# Mutating a minibinder against a redoxin domain

The target was a redoxin domain-containing protein from Chloroflexota.

Target sequence: MELTPKLPLHKIVPLFTLPDKHGEPLNLAKQRGRNHLALLIFGPDIQPRAYLQELAASAEAWKQLPARGLVVVPDEDSAGALGSLPFSVLIDGAGRVRNQFLPAGAVAGVFALDRYGDLYHQWLVSNAAALPSATEIDGWLQAISMQCSI

Starting minibinder, 87 residues: MIELIEYSKTKKHEIKKLKIKVLDNDTGKEKEVILIIEIFVKENGIILSSIQVYDPEINFYVNVDNKEGVAEYNLEDLEKGVKVILK

The predicted pose of the binder on its target:
């Protein structure tokens, strides 16, 4: 099945404000200007814990770029199932954010953003095996960092 | 019915937030939304612009563009109102 992106490359992605697992809001606009982002959005039909634990080993290296991970999950139970991660975990209970980012048929998406929210690359997947490796994400975050450091 | 609720400008980032009344096409009623206009100057000199509408009743942002969503927006007519069409 071929997935058709909803979001154009080289445009600022839609903003959102979503609560973390403690109910504290995180506004994407307040993340701008400091860190590039690996934005990881999961729908209800995928179990992301093993994948995110694999990516967690990269979190320290991302800080040097600088970059960070931001995870969006569909509900509090999904957030609780993730355990401790070095990423902000946000809950998209209404599904509005994932509907803006994920096309029909996608169970998850990974979005490489610069510090302004400009979309450089996206991986849209219909199953967990298609999720990008830490090396692939790191390569894009490094490329973004080199363009924004001049 | 336009109210400036936030304005900030630096050399690299300009943001303007306006409270506006728009016509909700689904209900036929007026509702208040926040128009967010941003301009960024990236380190490499590229200028990015973003126009989004925020609906605080449902905590939802949508990008406004000229293809699928239309914001009819005229600086001379800001005090007269803004029609936002979301598709």
């Amino acid at each position: 099945m071929e997935l058709t992106p909803k979001l154009p490359l080289h445009k600022i992605v839609p903003l959102f404000t979503l609560p973390d697992k403690h109910g504290e809001p995180l506004n994407l606009a307040k993340q701008r200007g400091r860190n590039h982002l690996a934005l990881l959005i999961f729908g209800p039909d995928i179990q992301p814990r093993a994948y995110l634990q694999e990516l967690a080993a990269s979190a320290e290296a991302w800080k040097q770029l600088p970059a960070r991970g931001l995870v969006v999950v569909p509900d509090e139970d999904s957030a609780g199932a993730l355990g401790s991660l070095p990423f902000s975990v946000l809950i998209d209970g209404a599904g509005r954010v994932r509907n803006q980012f994920l096309p029909a048929g996608a169970v998850a998406g990974v979005f490489a953003l610069d510090r302004y929210g400009d979309l450089y690359h996206q991986w849209l997947v219909s199953n967990a095996a298609a999720l990008p490796s830490a090396t692939e994400i790191d390569g894009w975050l490094q490329a973004i960092s080199m363009q924004c450091s001049i | 019915m336009i109210e400036l609720i936030e304005y900030s400008k630096t050399k690299k980032h300009e943001i303007k937030k306006l409270k506006i009344k728009v016509l909700d096409n689904d209900t036929g009623k007026e509702k208040e939304v926040i128009l967010i206009i941003e301009i960024f100057v990236k380190e490499n000199g590229i200028i990015l612009s973003s126009i989004q509408v925020y609906d605080p009743e449902i905590n939802f942002y949508v990008n406004v563009d000229n293809k699928e969503g239309v914001a009819e927006y005229n600086l001379e007519d800001l005090e007269k109102g803004v029609k936002v069409i979301l598709k």

The site on the target comprised a largely nonpolar stretch from Ile12 to Phe16, a charged and aromatic patch from Asp114 to Tyr120, and neighbours including Arg32, Arg96 and Gln100. All structures were computed, and every outcome came from comparing predicted interfaces rather than from measurement.

Each mutant was built on the best design so far and compared with it. Mutated positions always belong to the binder, and their partners are marked as the target's.

## p.Ser50Ala + p.Asn59Asp + p.Phe60Leu

Ser50 lay against target Ile12, Asn59 hydrogen-bonded to the backbone of target Thr17, and Phe60 rested on target Arg96 and Gln100. Checked in silico, the mutant looked like a major downgrade. No reliable pose emerged, so the three mutations could not be judged separately.

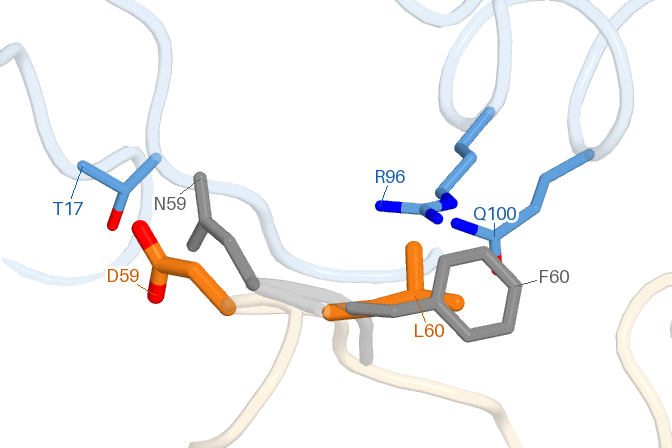
Binder p.Phe60Leu and p.Asn59Asp near target Thr17, Arg96 and Gln100, with old side chains gray, new ones orange and target residues blue. Here and below, any dashes link polar atoms that lie close in one sampled model; a bond that most other predictions lack is treated as absent in the text.

## p.Glu38Asn + p.Ser50Gly

Glu38 formed a salt bridge with target Arg32, and Ser50 touched target Ile12. With these mutations, the binder was predicted to bind far worse. Its placement was uncertain, but losing a charge pair and putting flexible glycine into a strand were both plausible costs.

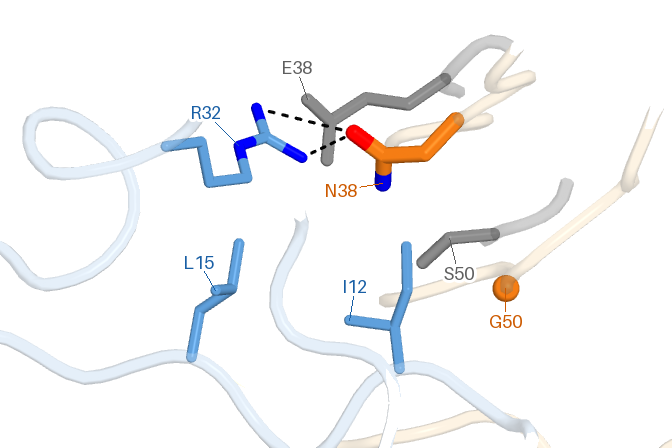
Binder p.Glu38Asn and p.Ser50Gly near target Ile12, Leu15 and Arg32.

## p.Glu43Asp + p.Gln52Trp

Glu43 paired with target Arg115 and hydrogen-bonded to target Tyr116, while Gln52 bonded to the backbone of target Val13 and Leu15. In the model, the pair appeared to compromise binding. No dependable pose was found. Aspartate has less reach, and tryptophan probably could not reproduce glutamine's backbone bonds.

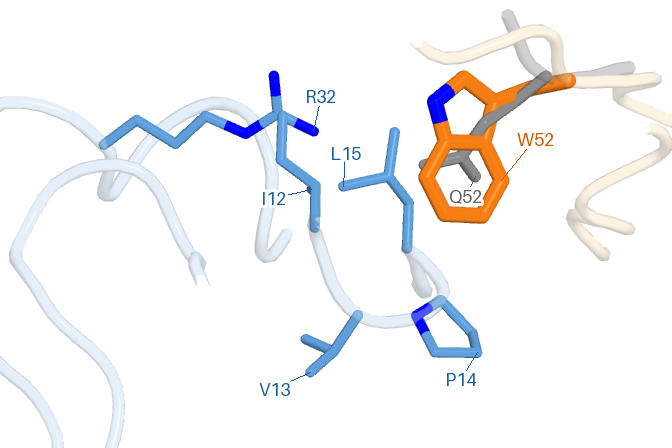
Binder p.Gln52Trp near target Val13, Pro14 and Leu15.

## p.Ile2Gly + p.Lys12His

Neither Ile2 nor Lys12 had a lasting contact with the target. It seemed that the mutations left predicted affinity higher, and both were carried forward. Gly2 stayed clear, while His12 grazed target Tyr116, too lightly to explain the gain.

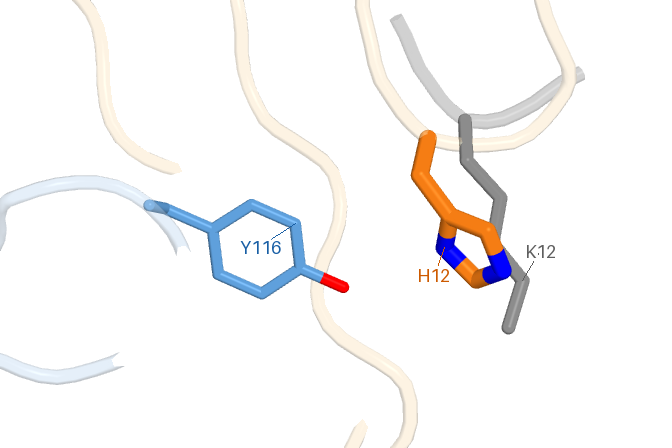
Binder p.Lys12His near target Tyr116.

## p.Ile15Val + p.Phe60Leu

Ile15 lay outside the interface, and Phe60 leaned on target Arg96 and Gln100. Predicted binding went up against the best design so far, and both mutations were kept. Val15 remained out of contact and Leu60 retained both partners, so a ring seemed unnecessary there. Binder His12 now settled against target Tyr116 and binder His13 against target Arg32, which may have supplied the gain.

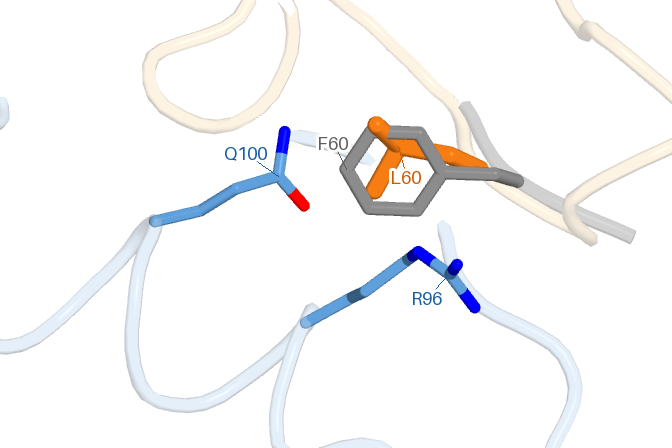
Binder p.Phe60Leu near target Arg96 and Gln100.

## p.Ile36Leu + p.Leu48Lys

Ile36 made no steady target contact, and Leu48 lay against target Asp118. The binder bearing this pair was predicted to stick far worse. Without a trustworthy pose, there were no contacts to explain why.

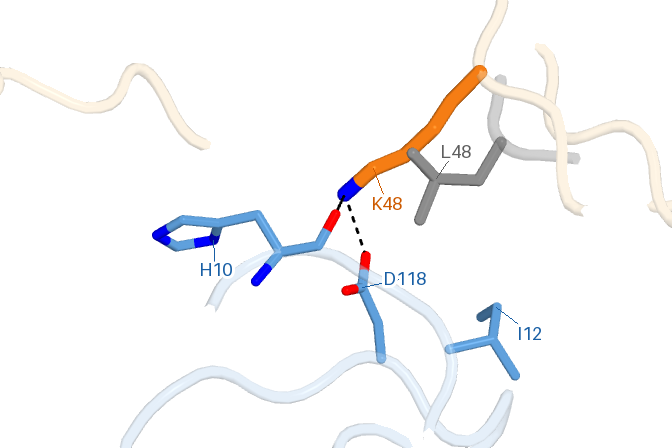
Binder p.Leu48Lys near target His10, Ile12 and Asp118.

## p.Ile58Thr + p.Val62Gln

Ile58 touched target Arg96 and hydrogen-bonded to it through its own backbone, while Val62 brushed target Gln100. In silico, this looked like a downgrade. Gln62 remained marginal, and Thr58 kept the bond but lost the packing. Binder Leu48 reached target Ile12, but binder Leu60 left target Arg96 and binder His13 left target Arg32. Reduced nonpolar cover over the arginines may have been the cost.

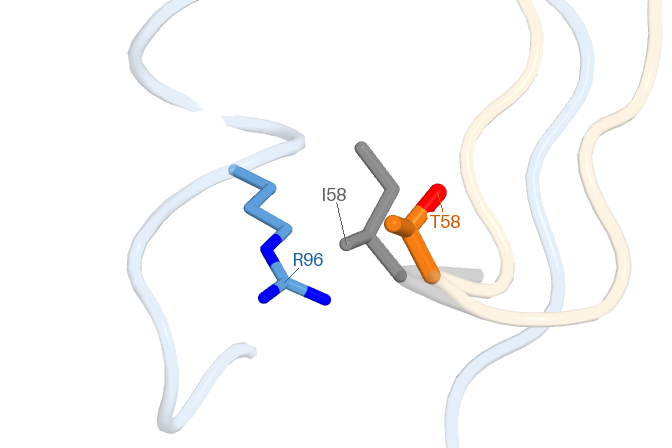
Binder p.Ile58Thr near target Arg96.

## p.Ile58Asp + p.Tyr61Ile

Ile58 met target Arg96. Tyr61 covered target Leu15 and Phe16, its backbone bonding to target Gln100. Once these were replaced, the binder was expected to bind far worse. It adopted a different pose in which neither new residue held the target, suggesting that one or both originals helped anchor this strand and loop.

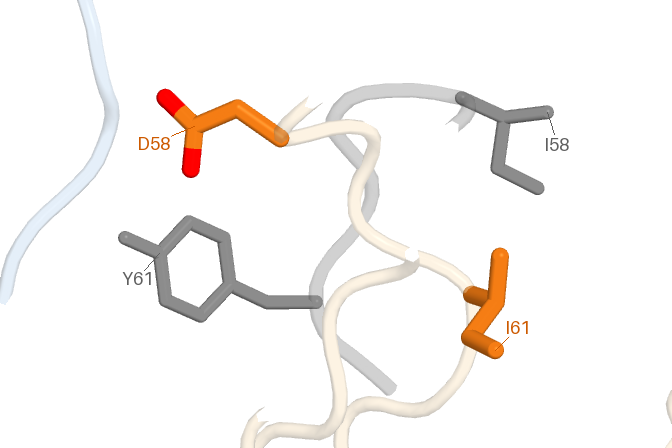
Binder p.Tyr61Ile and p.Ile58Asp, with the old binder laid onto the new pose and no target residue close enough to draw.

## p.Leu48Ser + p.Glu76Met

Leu48 rested on target Asp118, and Glu76 skimmed target Asn99. By the computation, the mutations appeared to compromise binding severely. Met76 had no partner. Ser48 hydrogen-bonded to target Asp118, but binder Lys42 lost its packing there, and binder His12 and His13 lost theirs on target Tyr116 and Arg32. One new bond apparently could not repay the loosened interface.

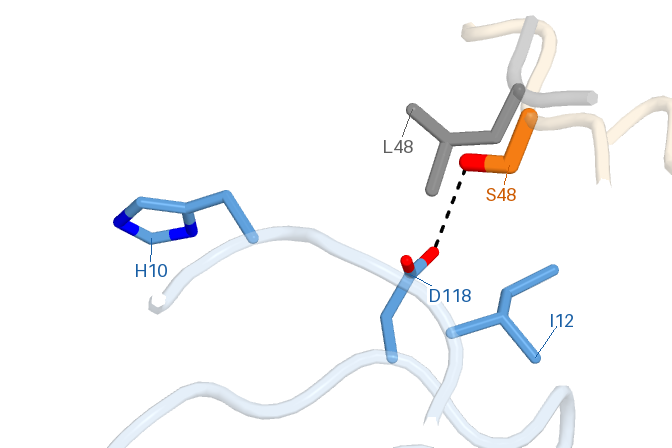
Binder p.Leu48Ser near target His10, Ile12 and Asp118.

## p.Glu43Trp + p.Tyr61His

Glu43 at this stage hydrogen-bonded to target Tyr116 and touched target Cys148, and Tyr61 spanned target Leu15 and Phe16. These mutations seemed to leave modelled affinity much lower. Trp43 bonded to target Tyr116 only through its backbone. His61 gained a bond to the backbone of target Leu15 but no longer reached target Phe16, perhaps because its ring was smaller. Binder His12 and His13 also lost their packing.

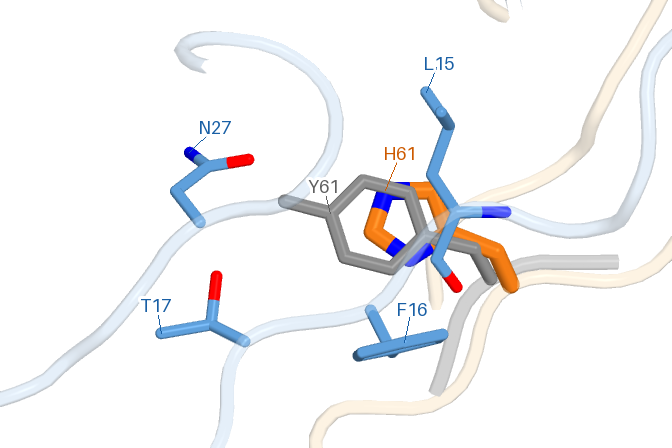
Binder p.Tyr61His near target Leu15, Phe16, Thr17 and Asn27.

## p.Lys42Glu + p.Glu76Pro

Lys42 formed salt bridges with target Asp114 and Asp118 and also engaged target Tyr116 and Tyr120. Glu76 only brushed target Asn99. Predicted binding dropped sharply, and no credible pose remained. Repulsion between Glu42 and the two target aspartates was the likely cause, although the proline could have contributed.

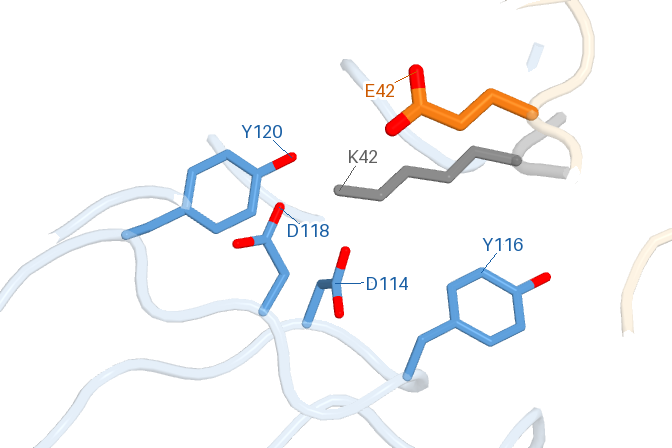
Binder p.Lys42Glu near target Asp114, Tyr116, Asp118 and Tyr120, with the mutant laid onto the earlier design's pose.

## p.Phe40His + p.Ile58Arg + p.Val62Pro

Phe40 nestled among target Ile12, Arg32 and Tyr116, Ile58 lay on target Arg96, and Val62 grazed target Gln100. The binder carrying all three mutations was predicted to stick much worse and could not be placed reliably. Each had a possible cost: a more polar ring in a packed spot, an arginine facing an arginine, and a proline interrupting a strand.

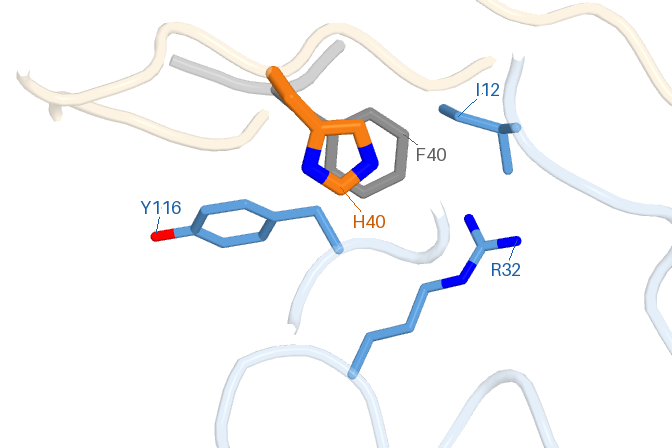
Binder p.Phe40His near target Ile12, Arg32 and Tyr116.

## p.Leu48Lys + p.Asn59Asp

Leu48 touched target Asp118, and Asn59 bonded to the backbone of target Thr17. Tested computationally, the pair looked like a large downgrade. Lys48 formed a salt bridge with target Asp118 and bonded to the backbone of target His10, while binder Asn66 reached target Lys11. However, Asp59 lost its bond, possibly because aspartate lacks asparagine's hydrogen-bond donor. Binder Ile58 also lost its packing on target Arg96, and binder Lys42 its bond to target Tyr120.

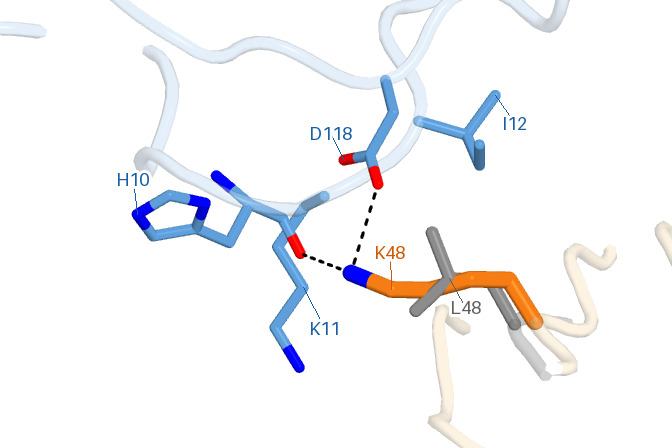
Binder p.Leu48Lys near target His10, Lys11, Ile12 and Asp118.

## p.Leu60Arg + p.Glu76Asp + p.Asp77Ser

Leu60 lay against target Arg96 and Gln100. Glu76 and Asp77 skirted target Asn99, with Asp77 also near target Arg96. With these mutations, the binder was expected to bind worse. Asp76 and Ser77 fell out of contact, and Arg60 merely brushed target Gln100, perhaps repelled by target Arg96.

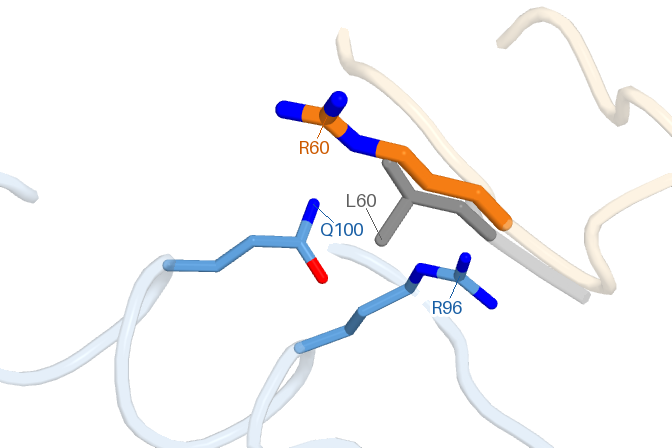
Binder p.Leu60Arg near target Arg96 and Gln100.

## p.Gln52Glu + p.Tyr61Gln + p.Glu76Asp

Gln52 bonded to the backbone of target Val13 and Leu15, Tyr61 covered target Leu15 and Phe16, and Glu76 grazed target Asn99. According to the model, the mutations appeared to weaken binding greatly. No convincing pose emerged. Losing a hydrogen-bond donor at 52 and a ring at 61 may have undone the grip on the nonpolar stretch.

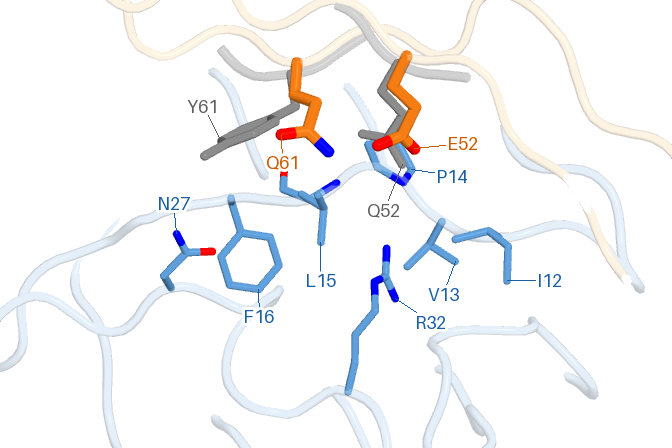
Binder p.Tyr61Gln and p.Gln52Glu near target Val13, Pro14, Leu15 and Phe16, with the mutant laid onto the earlier design's pose.

## p.Leu48Asn + p.Ile58Gln

Leu48 and Ile58 rested on target Asp118 and Arg96, respectively. Replacing them seemed to leave predicted affinity far lower. The pose was unresolved, but both mutations traded nonpolar surface for a neutral amide, which could not form a salt bridge in return.

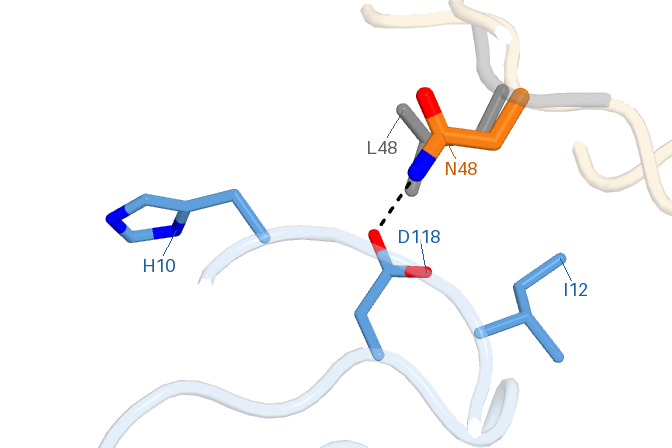
Binder p.Leu48Asn near target His10, Ile12 and Asp118.

## p.Val41His + p.Ile46Glu + p.Leu48Lys

Val41 brushed target Tyr116, Ile46 had no steady partner, and Leu48 lay on target Asp118. Predicted binding rose against the best design so far, and all three mutations were carried forward.

Lys48 paired with target Asp118, bonded to the backbone of target His10 and lay along target Ile12. His41 remained marginal, and Glu46 brought a like charge close to target Asp118. Binder Glu43 gained packing on target Tyr116, while binder Lys42 lost its bond to target Tyr120. Lysine's length and charge plausibly suited the spot, but it had also appeared in two much poorer mutants. Any benefit therefore seemed to depend on the accompanying residues.

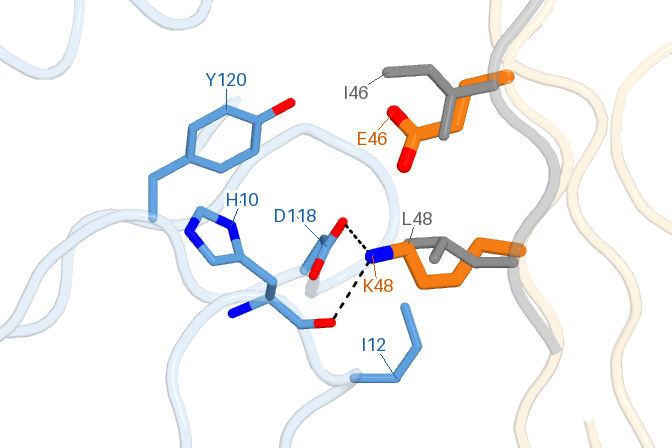
Binder p.Leu48Lys and p.Ile46Glu near target His10, Ile12, Asp118 and Tyr120.

## p.Ser8Arg + p.Leu75Lys + p.Lys87Gln

None of the original residues held the target. The binder bearing these mutations was predicted to stick about as well as the best design so far, and they were not kept. The new residues also stayed off the interface, which probably explained the tie.

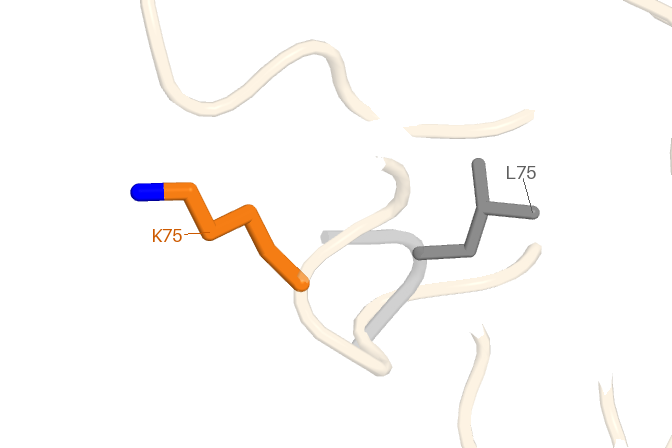
Binder p.Leu75Lys, with the old binder laid onto the new pose and no target residue close enough to draw.

## The final design and what the target favored

The best design overall carried p.Ile2Gly + p.Lys12His + p.Ile15Val + p.Val41His + p.Ile46Glu + p.Leu48Lys + p.Phe60Leu. It was predicted to bind far better than the start, with a confidently modelled interface.

Final sequence: MGELIEYSKTKHHEVKKLKIKVLDNDTGKEKEVILIIEIFHKENGEIKSSIQVYDPEINLYVNVDNKEGVAEYNLEDLEKGVKVILK

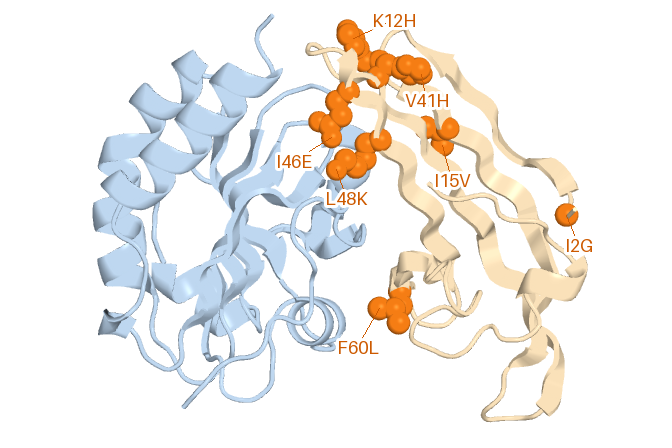
The final complex, with the target pale blue, the binder pale orange and side chains that differ from the start as orange spheres.

Because mutations always came in groups, preferences at single positions remained inferences. The predictions favored matching the target's charges: binder Lys42 against target Asp114 and Asp118, binder Glu38 against target Arg32, and binder Glu43 against target Arg115. Binder Lys48 could join in at target Asp118 in a suitable context.

They also favored aromatic rings at binder positions 40 and 61 over the target's Ile12 to Phe16 stretch, with binder Ser50 beside target Ile12. The amides of binder Gln52, Asn59 and Asn63 suited the target's exposed backbone. Nonpolar side chains at binder 58 and 60 covered target Arg96, and binder His12 and His13 added contacts with target Tyr116 and Arg32.

The changes to avoid, on these predictions, were acids at binder 42, 52 or 59, polar or charged residues at 58 or 60, short neutral polar ones at 48, and replacement of Phe40 or Tyr61.